Mutating a nanobody against a Parachlamydiaceae ferredoxin-type protein

The target is a 2Fe-2S ferredoxin-type domain-containing protein from Parachlamydiaceae.

Target sequence: MPSLISLRNKKIYHIKQGLELLKAYQLNCSLPFRFGCTKGLCAVCAIKVVKGMENLSKKTQEETATLTTKRLDANYRLACQCAIFGEVVID

Starting nanobody, numbered sequentially along the chain: QVQLVESGGGLVQAGDSLRLSCAASGRTSSIKLMGWFRQAPGKERERVASIFWSDGSTDYADSVKGRFTISRDNAKRTLYLQMNTLKPEDTAVYYCAALVTYTPAYWGQGTQVTVSS

The two are predicted to dock like this:
């Protein structure tokens, strides 16, 4: 079972493999995410990935465009555009 | 760099206790999280217990809750795993791991724990 490790919250969360992070949050609102538009068009759900980027689904075109516009580097993802398949560490 | 050396493994009988140690050396001031992992033959490595270095918060796998206790000694730069009420299912190589920001995780060489019935 994938682990989401939040260095900021100092907590480890367990999420079903392949589950979208937005859906995981809807099932457990204690997860360390914030959501706005949920369509990859804003950066409210931006998370900084310290390790395990390869364990997240590929970036969507909307996500890539938004990250570029907001000048967020390659270590960032939009949580609303992610599913998790293995251990991920965020800060 | 951080170096991690595990010790305390061995052969024990079901119901026994063991205490594992992990000595950390090198640039240990940047460690954010330490943990114990285990890998049984033919199985994937799994997280057993973790401790956040700054405040001592802990997390445990369901299979070990109530039986295993992770702890630390900041002065000795040492991580411990107290394993009580051992079961044959706990047989594995146990690894100490340390996470720092933006670097690969550091791993020890592993220590074998074998629990016979």
């Amino acid at each position: 079972m994938p682990s989401l490790i939040s260095l900021r919250n100092k907590k480890i969360y367990h999420i079903k493999q392949g589950l979208e992070l937005l859906k995981a949050y809807q099932l457990n609102c204690s997860l360390p995410f914030r959501f706005g538009c949920t369509k990859g068009l804003c950066a409210v759900c931006a998370i900084k990935v310290v390790k395990g980027m390869e364990n997240l689904s590929k970036k969507t075109q909307e996500e890539t465009a938004t990250l570029t516009t907001k000048r967020l580097d390659a270590n960032y993802r939009l949580a609303c555009q992610c599913a998790i398949f293995g251990e991920v560490v965020i800060d | 760099q951080v170096q991690l050396v595990e010790s305390g493994g061995g052969l024990v009988q079901a119901g026994d206790s063991l205490r594992l140690s992990c000595a950390a050396s090198g640039r240990t001031s940047s460690i954010k999280l330490m943990g114990w992992f285990r890998q049984a033959p033919g199985k994937e490595r799994e997280r057993v217990a973790s401790i956040f270095w700054s405040d001592g918060s802990t997390d445990y796998a369901d299979s070990v809750k109530g039986r295993f206790t992770i702890s630390r000694d900041n002065a000795k730069r040492t991580l411990y795993l107290q394993m009580n009420t051992l079961k044959p299912e706990d047989t594995a190589v146990y690894y100490c791991a340390a996470l720092v920001t933006y670097t690969p995780a550091y791993w020890g060489q592993g220590t074998q724990v074998t629990v016979s019935s």

All structures and effects described here came from computational prediction, and none was measured.

The first variant carried A105Y in the nanobody's CDR3. The starting design had no reliable pose, so the alanine's contacts were unknown. The mutation was expected to enhance affinity greatly, and this became the best design so far. Y105 lay against target K51 and E87 and hydrogen-bonded to E87. A tyrosine can cover the aliphatic part of a lysine while offering its hydroxyl to a carboxylate, which probably helped anchor the loop.

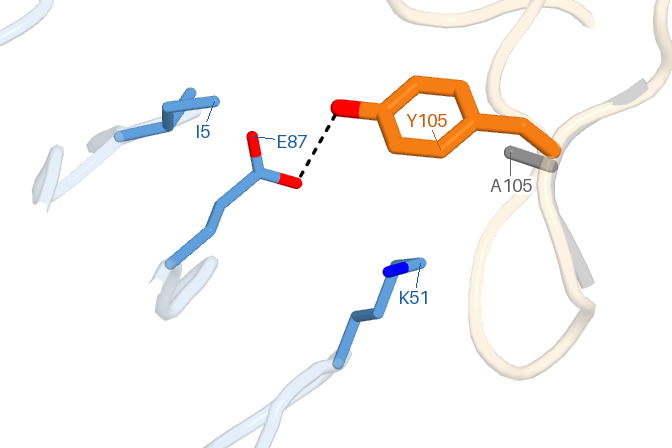
A105Y near target I5, K51 and E87, with the old side chain in gray, the new one in orange and the target's residues in blue. In every panel, a dashed line is a polar contact in that particular model; the text counts only contacts that most of the models share.

Next came K32S in CDR1 with L99I and Y102W in CDR3. K32 had rested on target L7 and L99 on target V89, while Y102 had hydrogen-bonded to target K48 and contacted V50 and N75. Expected affinity fell sharply. S32 only grazed L7, and I99 only grazed K51 and V89. W102 kept the tyrosine's neighbours but lost the hydrogen bond. Any of these looser contacts could have contributed.

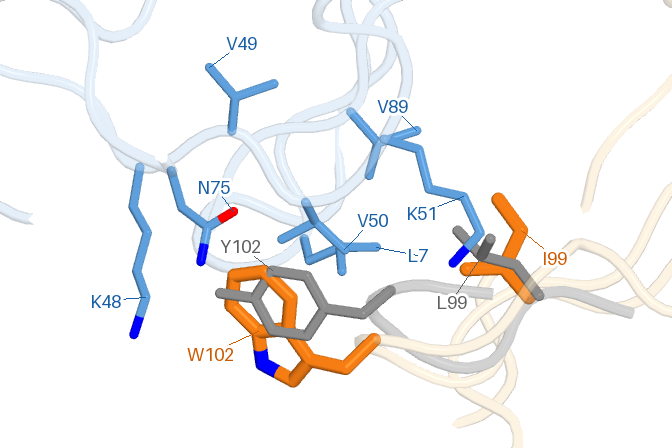
Y102W and L99I with target L7, K48, V50, K51, N75 and V89.

F52Y and S57Y were tried together in CDR2. F52 had nestled among target I5, L7, K10, K11 and I12, whereas S57 had just brushed K10. The pair was expected to reduce affinity greatly, and no dependable pose emerged. An added hydroxyl may have suited the largely nonpolar surroundings of F52 poorly, or a ring at 57 may have been too bulky.

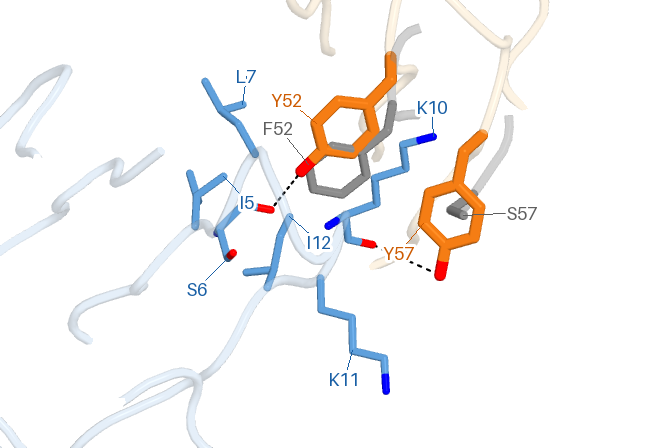
F52Y and S57Y with target I5, L7, K10, K11 and I12.

Another variant combined D59E in CDR2 with L99M. The aspartate had contacted target I12, and the leucine target V89. These mutations were expected to enhance affinity, and both were carried forward. E59 stayed against I12 and gained a hydrogen bond to its backbone, while M99 lay against L7 and K51 in place of V89. Longer, more flexible side chains plausibly reached these partners better, though their contributions could not be separated.

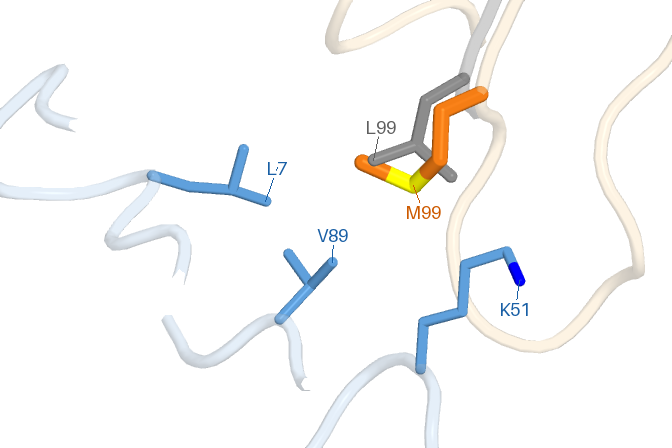
L99M with target L7, K51 and V89.

Y105N then replaced the tyrosine that contacted target K51 and hydrogen-bonded to E87. On its own, it was expected to reduce affinity severely, and the model could no longer place the nanobody with confidence. Asparagine can donate hydrogen bonds too, so polarity alone seemed insufficient here. The tyrosine's reach and flat ring probably mattered.

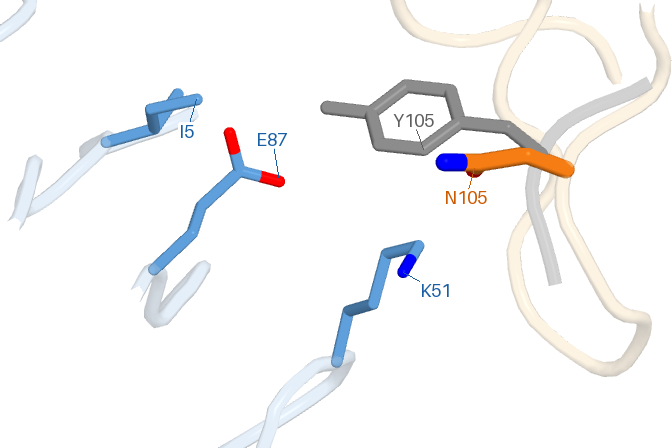
Y105N, laid onto the earlier design's pose, with target I5, K51 and E87.

The following variant carried F52Y, S57H and Y102I. F52 had occupied the target patch of I5, L7 and K10 through I12, and S57 had contacted K10. Y102 had lain against target V50 and N75, with a backbone-to-backbone hydrogen bond to V50. A large drop in affinity was expected, and the pose became uncertain. F52Y had now appeared in two poor variants, but both also enlarged residue 57, so the cause remained open.

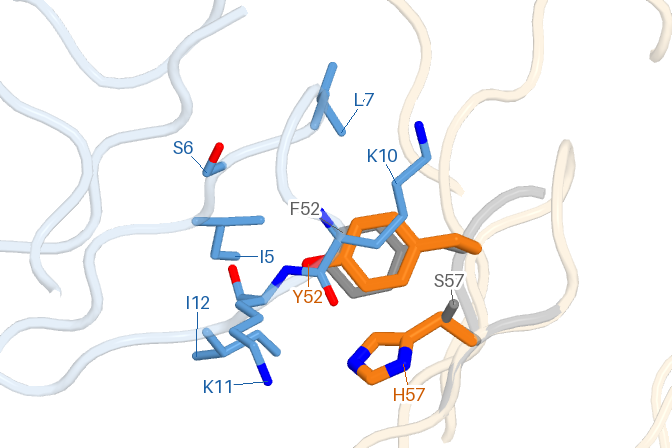
F52Y and S57H, laid onto the earlier design's pose, with target I5, L7, K10, K11 and I12.

T103K, P104L and Y105L rewrote a stretch of CDR3. T103 and P104 had only skimmed target K51, while Y105 had engaged both K51 and E87. Together they were expected to reduce affinity substantially, with no trustworthy pose. Leucine could not supply the tyrosine's hydrogen bond, a lysine near K51 may have been repelled, and losing the proline may have loosened the loop.

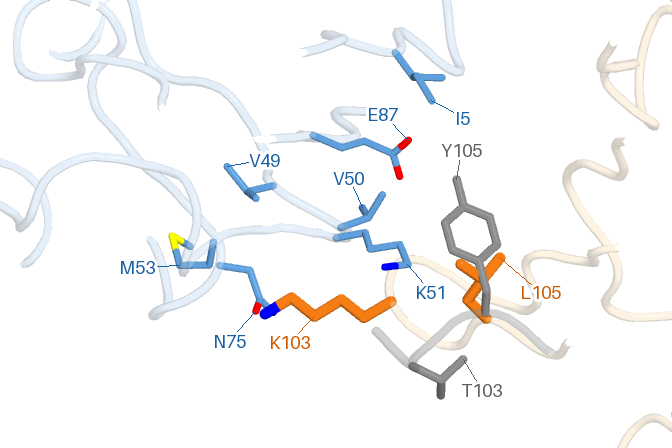
Y105L and T103K, laid onto the earlier design's pose, with target V50, K51, N75 and E87 among the residues drawn.

M99L and Y105A restored two starting residues. M99 had contacted target L7 and K51, and Y105 target K51 and E87. Expected affinity was much lower. L99 still reached L7 and K51, and V89 as well, but A105 made only a glancing contact with K51 and none with E87. Given the single mutations at 105, losing the tyrosine was the likelier cause.

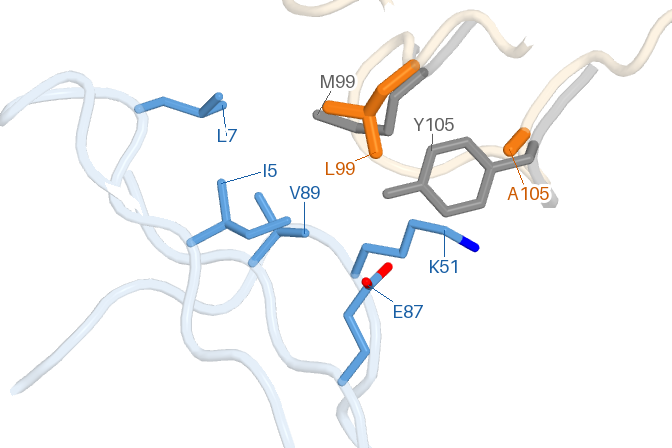
M99L and Y105A with target I5, L7, K51, E87 and V89.

In the next variant, E59D and M99L accompanied Y102G. E59 had hydrogen-bonded to the backbone of target I12, M99 had contacted L7 and K51, and Y102 had lain on V50 and N75. This set was expected to reduce affinity strongly. D59 touched I12 without the hydrogen bond, L99 sat against K51 and V89, and G102 scarcely met V50. The backbone bond to V50 was also gone, although glycine has the atoms to make it. The ring may therefore have helped hold the main chain in position.

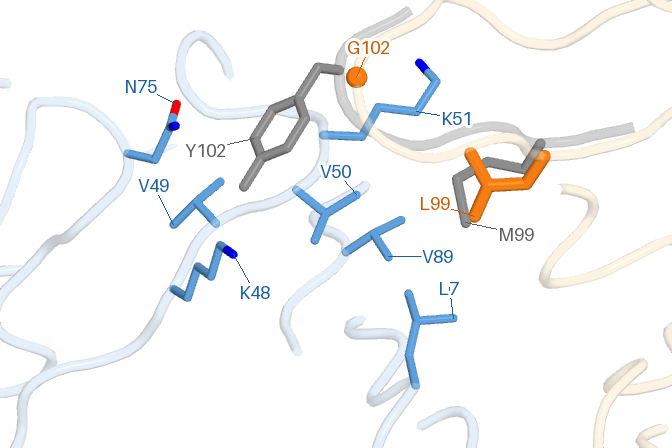
M99L and Y102G with target L7, V50, K51, N75 and V89 among the residues drawn.

T103S was tested alone, at a threonine that had made only slight contact with target K51. It was expected to leave affinity about unchanged and was not kept. S103 formed a backbone hydrogen bond to K51, so an extra bond in the model did not necessarily bring a gain. The threonine's methyl group seemed dispensable.

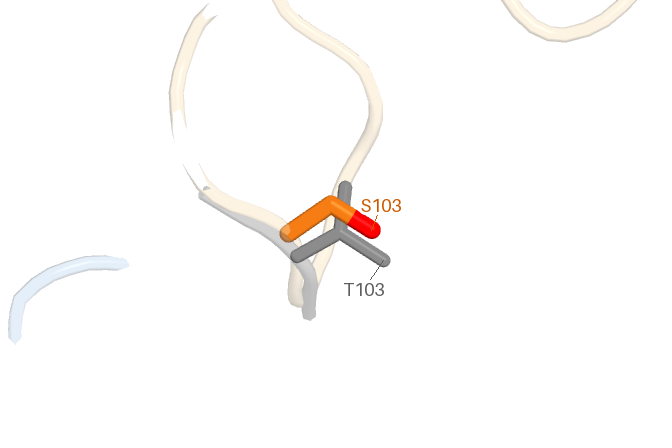
T103S, with no target residue close enough to be drawn.

D55Y in CDR2 was paired with T103V. D55 had rested against target K10, and T103 had brushed target K51. The expected result was a steep reduction in affinity. Y55 and V103 kept similar contacts, but the pose shifted and the nanobody's E59 lost its hydrogen bond to target I12. Trading a small acid beside a lysine for a bulky neutral ring may have caused the shift, though the valine could have played a part.

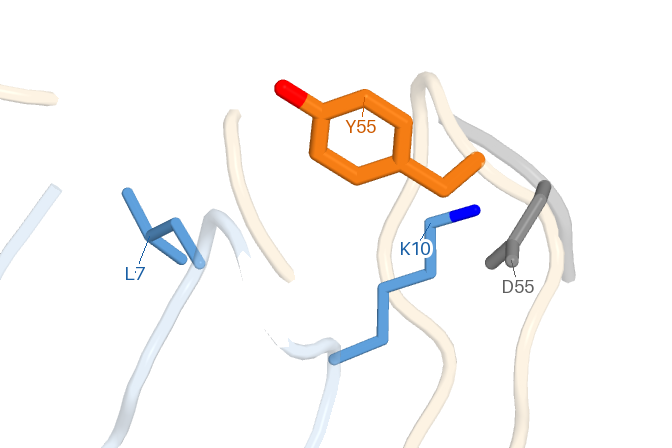
D55Y with target L7 and K10.

M99N and Y105W changed the residues that had contacted target L7 and K51, and K51 and E87, respectively. They were expected to reduce affinity by a wide margin, and no reliable pose was found. Asparagine was probably too short and polar to cover L7. Tryptophan kept an aromatic ring at 105, but with a different shape and no hydroxyl for E87.

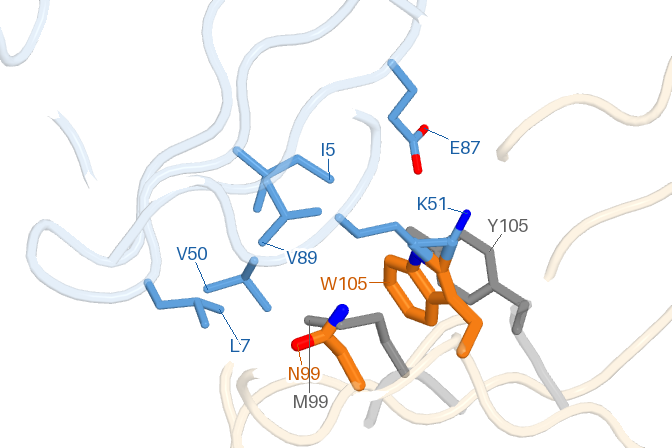
Y105W and M99N with target L7, K51, E87 and V89 among the residues drawn.

E59D, Y102N and Y105A followed. The original residues had hydrogen-bonded to target I12, V50 and E87, respectively, and had also lain against them. Affinity was expected to fall a long way, and the pose was unresolved. Removing both tyrosines probably stripped away much of CDR3's contact surface, although losing Y105 alone might have been enough.

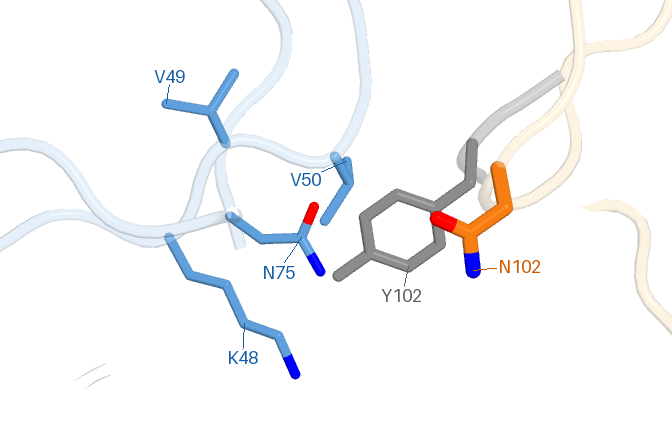
Y102N, laid onto the earlier design's pose, with target K48, V49, V50 and N75.

W53M in CDR2 was then combined with E59D and T103S. W53 had made no consistent target contact, E59 had hydrogen-bonded to the backbone of target I12, and T103 had grazed K51. The combination was expected to enhance affinity and became the best design so far. M53 likewise had no consistent contact, D59 touched I12 without the hydrogen bond, and S103 made its backbone bond to K51. These contacts did not explain the gain, since T103S alone had been neutral. The glutamate's hydrogen bond was evidently not essential.

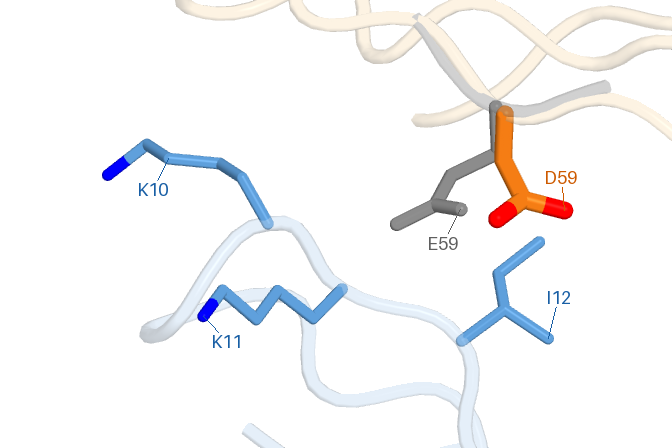
E59D with target K10, K11 and I12.

On that background came D59G, Y102E and S103W. D59 had contacted target I12, while Y102 and S103 had made backbone hydrogen bonds to target V50 and K51. A major reduction in affinity was expected, and the nanobody had no well-defined placement. A charge in place of the ring and a bulky neighbour could both have disturbed that backbone pairing, while glycine left no side chain for I12.

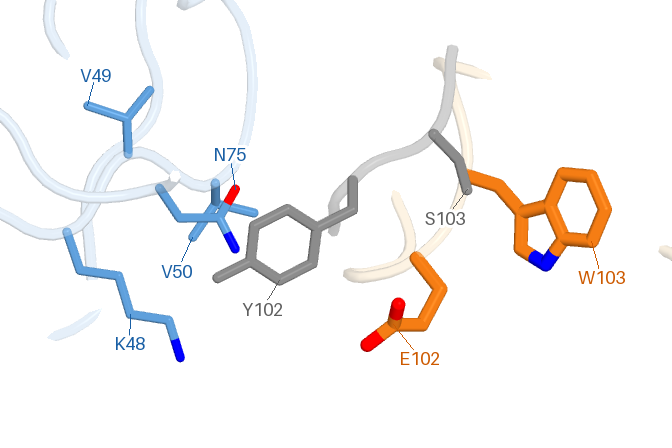
S103W and Y102E with target K48, V49, V50 and N75.

Another variant carried F52G, Y102F and P104Q. F52 had covered the patch around target I5, L7 and I12, Y102 had lain on V50 and N75, and P104 had skimmed K51. It was expected to reduce affinity drastically and gave no convincing pose. Deleting the F52 ring seemed the most disruptive change, so the result said little about whether Y102 needed its hydroxyl.

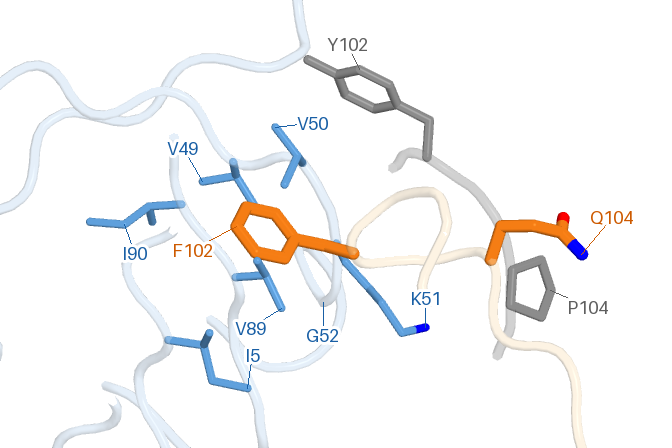
Y102F and P104Q, laid onto the earlier design's pose, with target I5, V49, V50, K51 and V89 among the residues drawn.

M99Q and Y102S replaced the methionine against target L7 and K51 and the tyrosine against target V50 and N75. Here expected affinity dropped heavily, and the pose was uncertain. Glutamine has roughly methionine's length but a polar tip, and serine has a hydroxyl but no ring. The loss of nonpolar surface was a plausible cause.

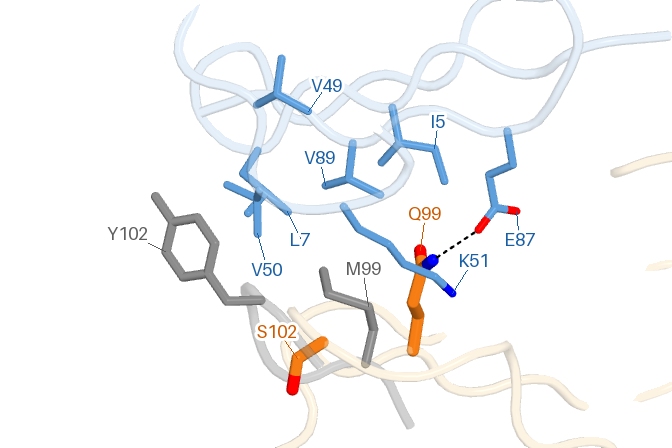
M99Q and Y102S with target L7, V50, K51 and V89 among the residues drawn.

The best design overall carried W53M, L99M, T103S and A105Y, with residue 59 back to its starting aspartate. It had a confidently predicted interface and was expected to enhance affinity greatly over the start.

Final nanobody: QVQLVESGGGLVQAGDSLRLSCAASGRTSSIKLMGWFRQAPGKERERVASIFMSDGSTDYADSVKGRFTISRDNAKRTLYLQMNTLKPEDTAVYYCAAMVTYSPYYWGQGTQVTVSS

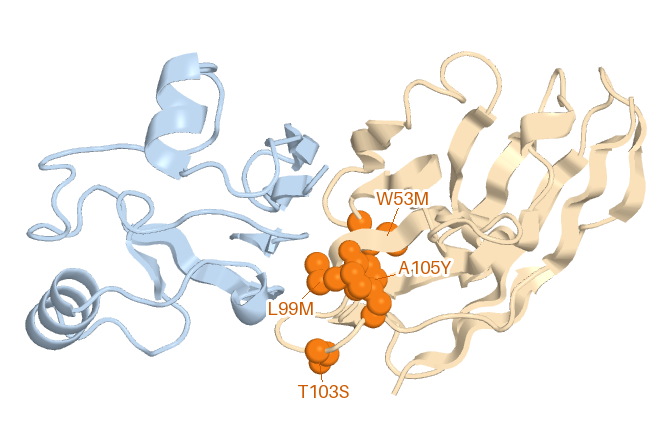
The final complex, with the target in pale blue, the nanobody in pale orange and the side chains that differ from the start as orange spheres.

The predictions favored a binder that covered two areas of the target. One was I5, L7 and K10 through I12, where the nanobody's F52 supplied a nonpolar ring. Around it, the nanobody's K32 and L33 met L7 and I5, its D55 and S57 met K10, and its residue 59, either aspartate or glutamate, met I12. Framework R47 also touched target I12 and formed a salt bridge with target E87.

The other area was target V50, K51, N75 and E87, covered by CDR3. The clearest preference, supported by single mutations, was tyrosine at 105, with a ring for K51 and a hydroxyl for E87. The predictions also favored methionine or leucine at 99, tyrosine at 102 beside T101 on target V50, and a small serine or threonine at 103. Variants that replaced F52 or Y102, made 99 polar, or added bulk at 55, 57 or 103 all had much lower expected affinity. Those changes always came with others, so they were weaker warnings than the one against losing Y105.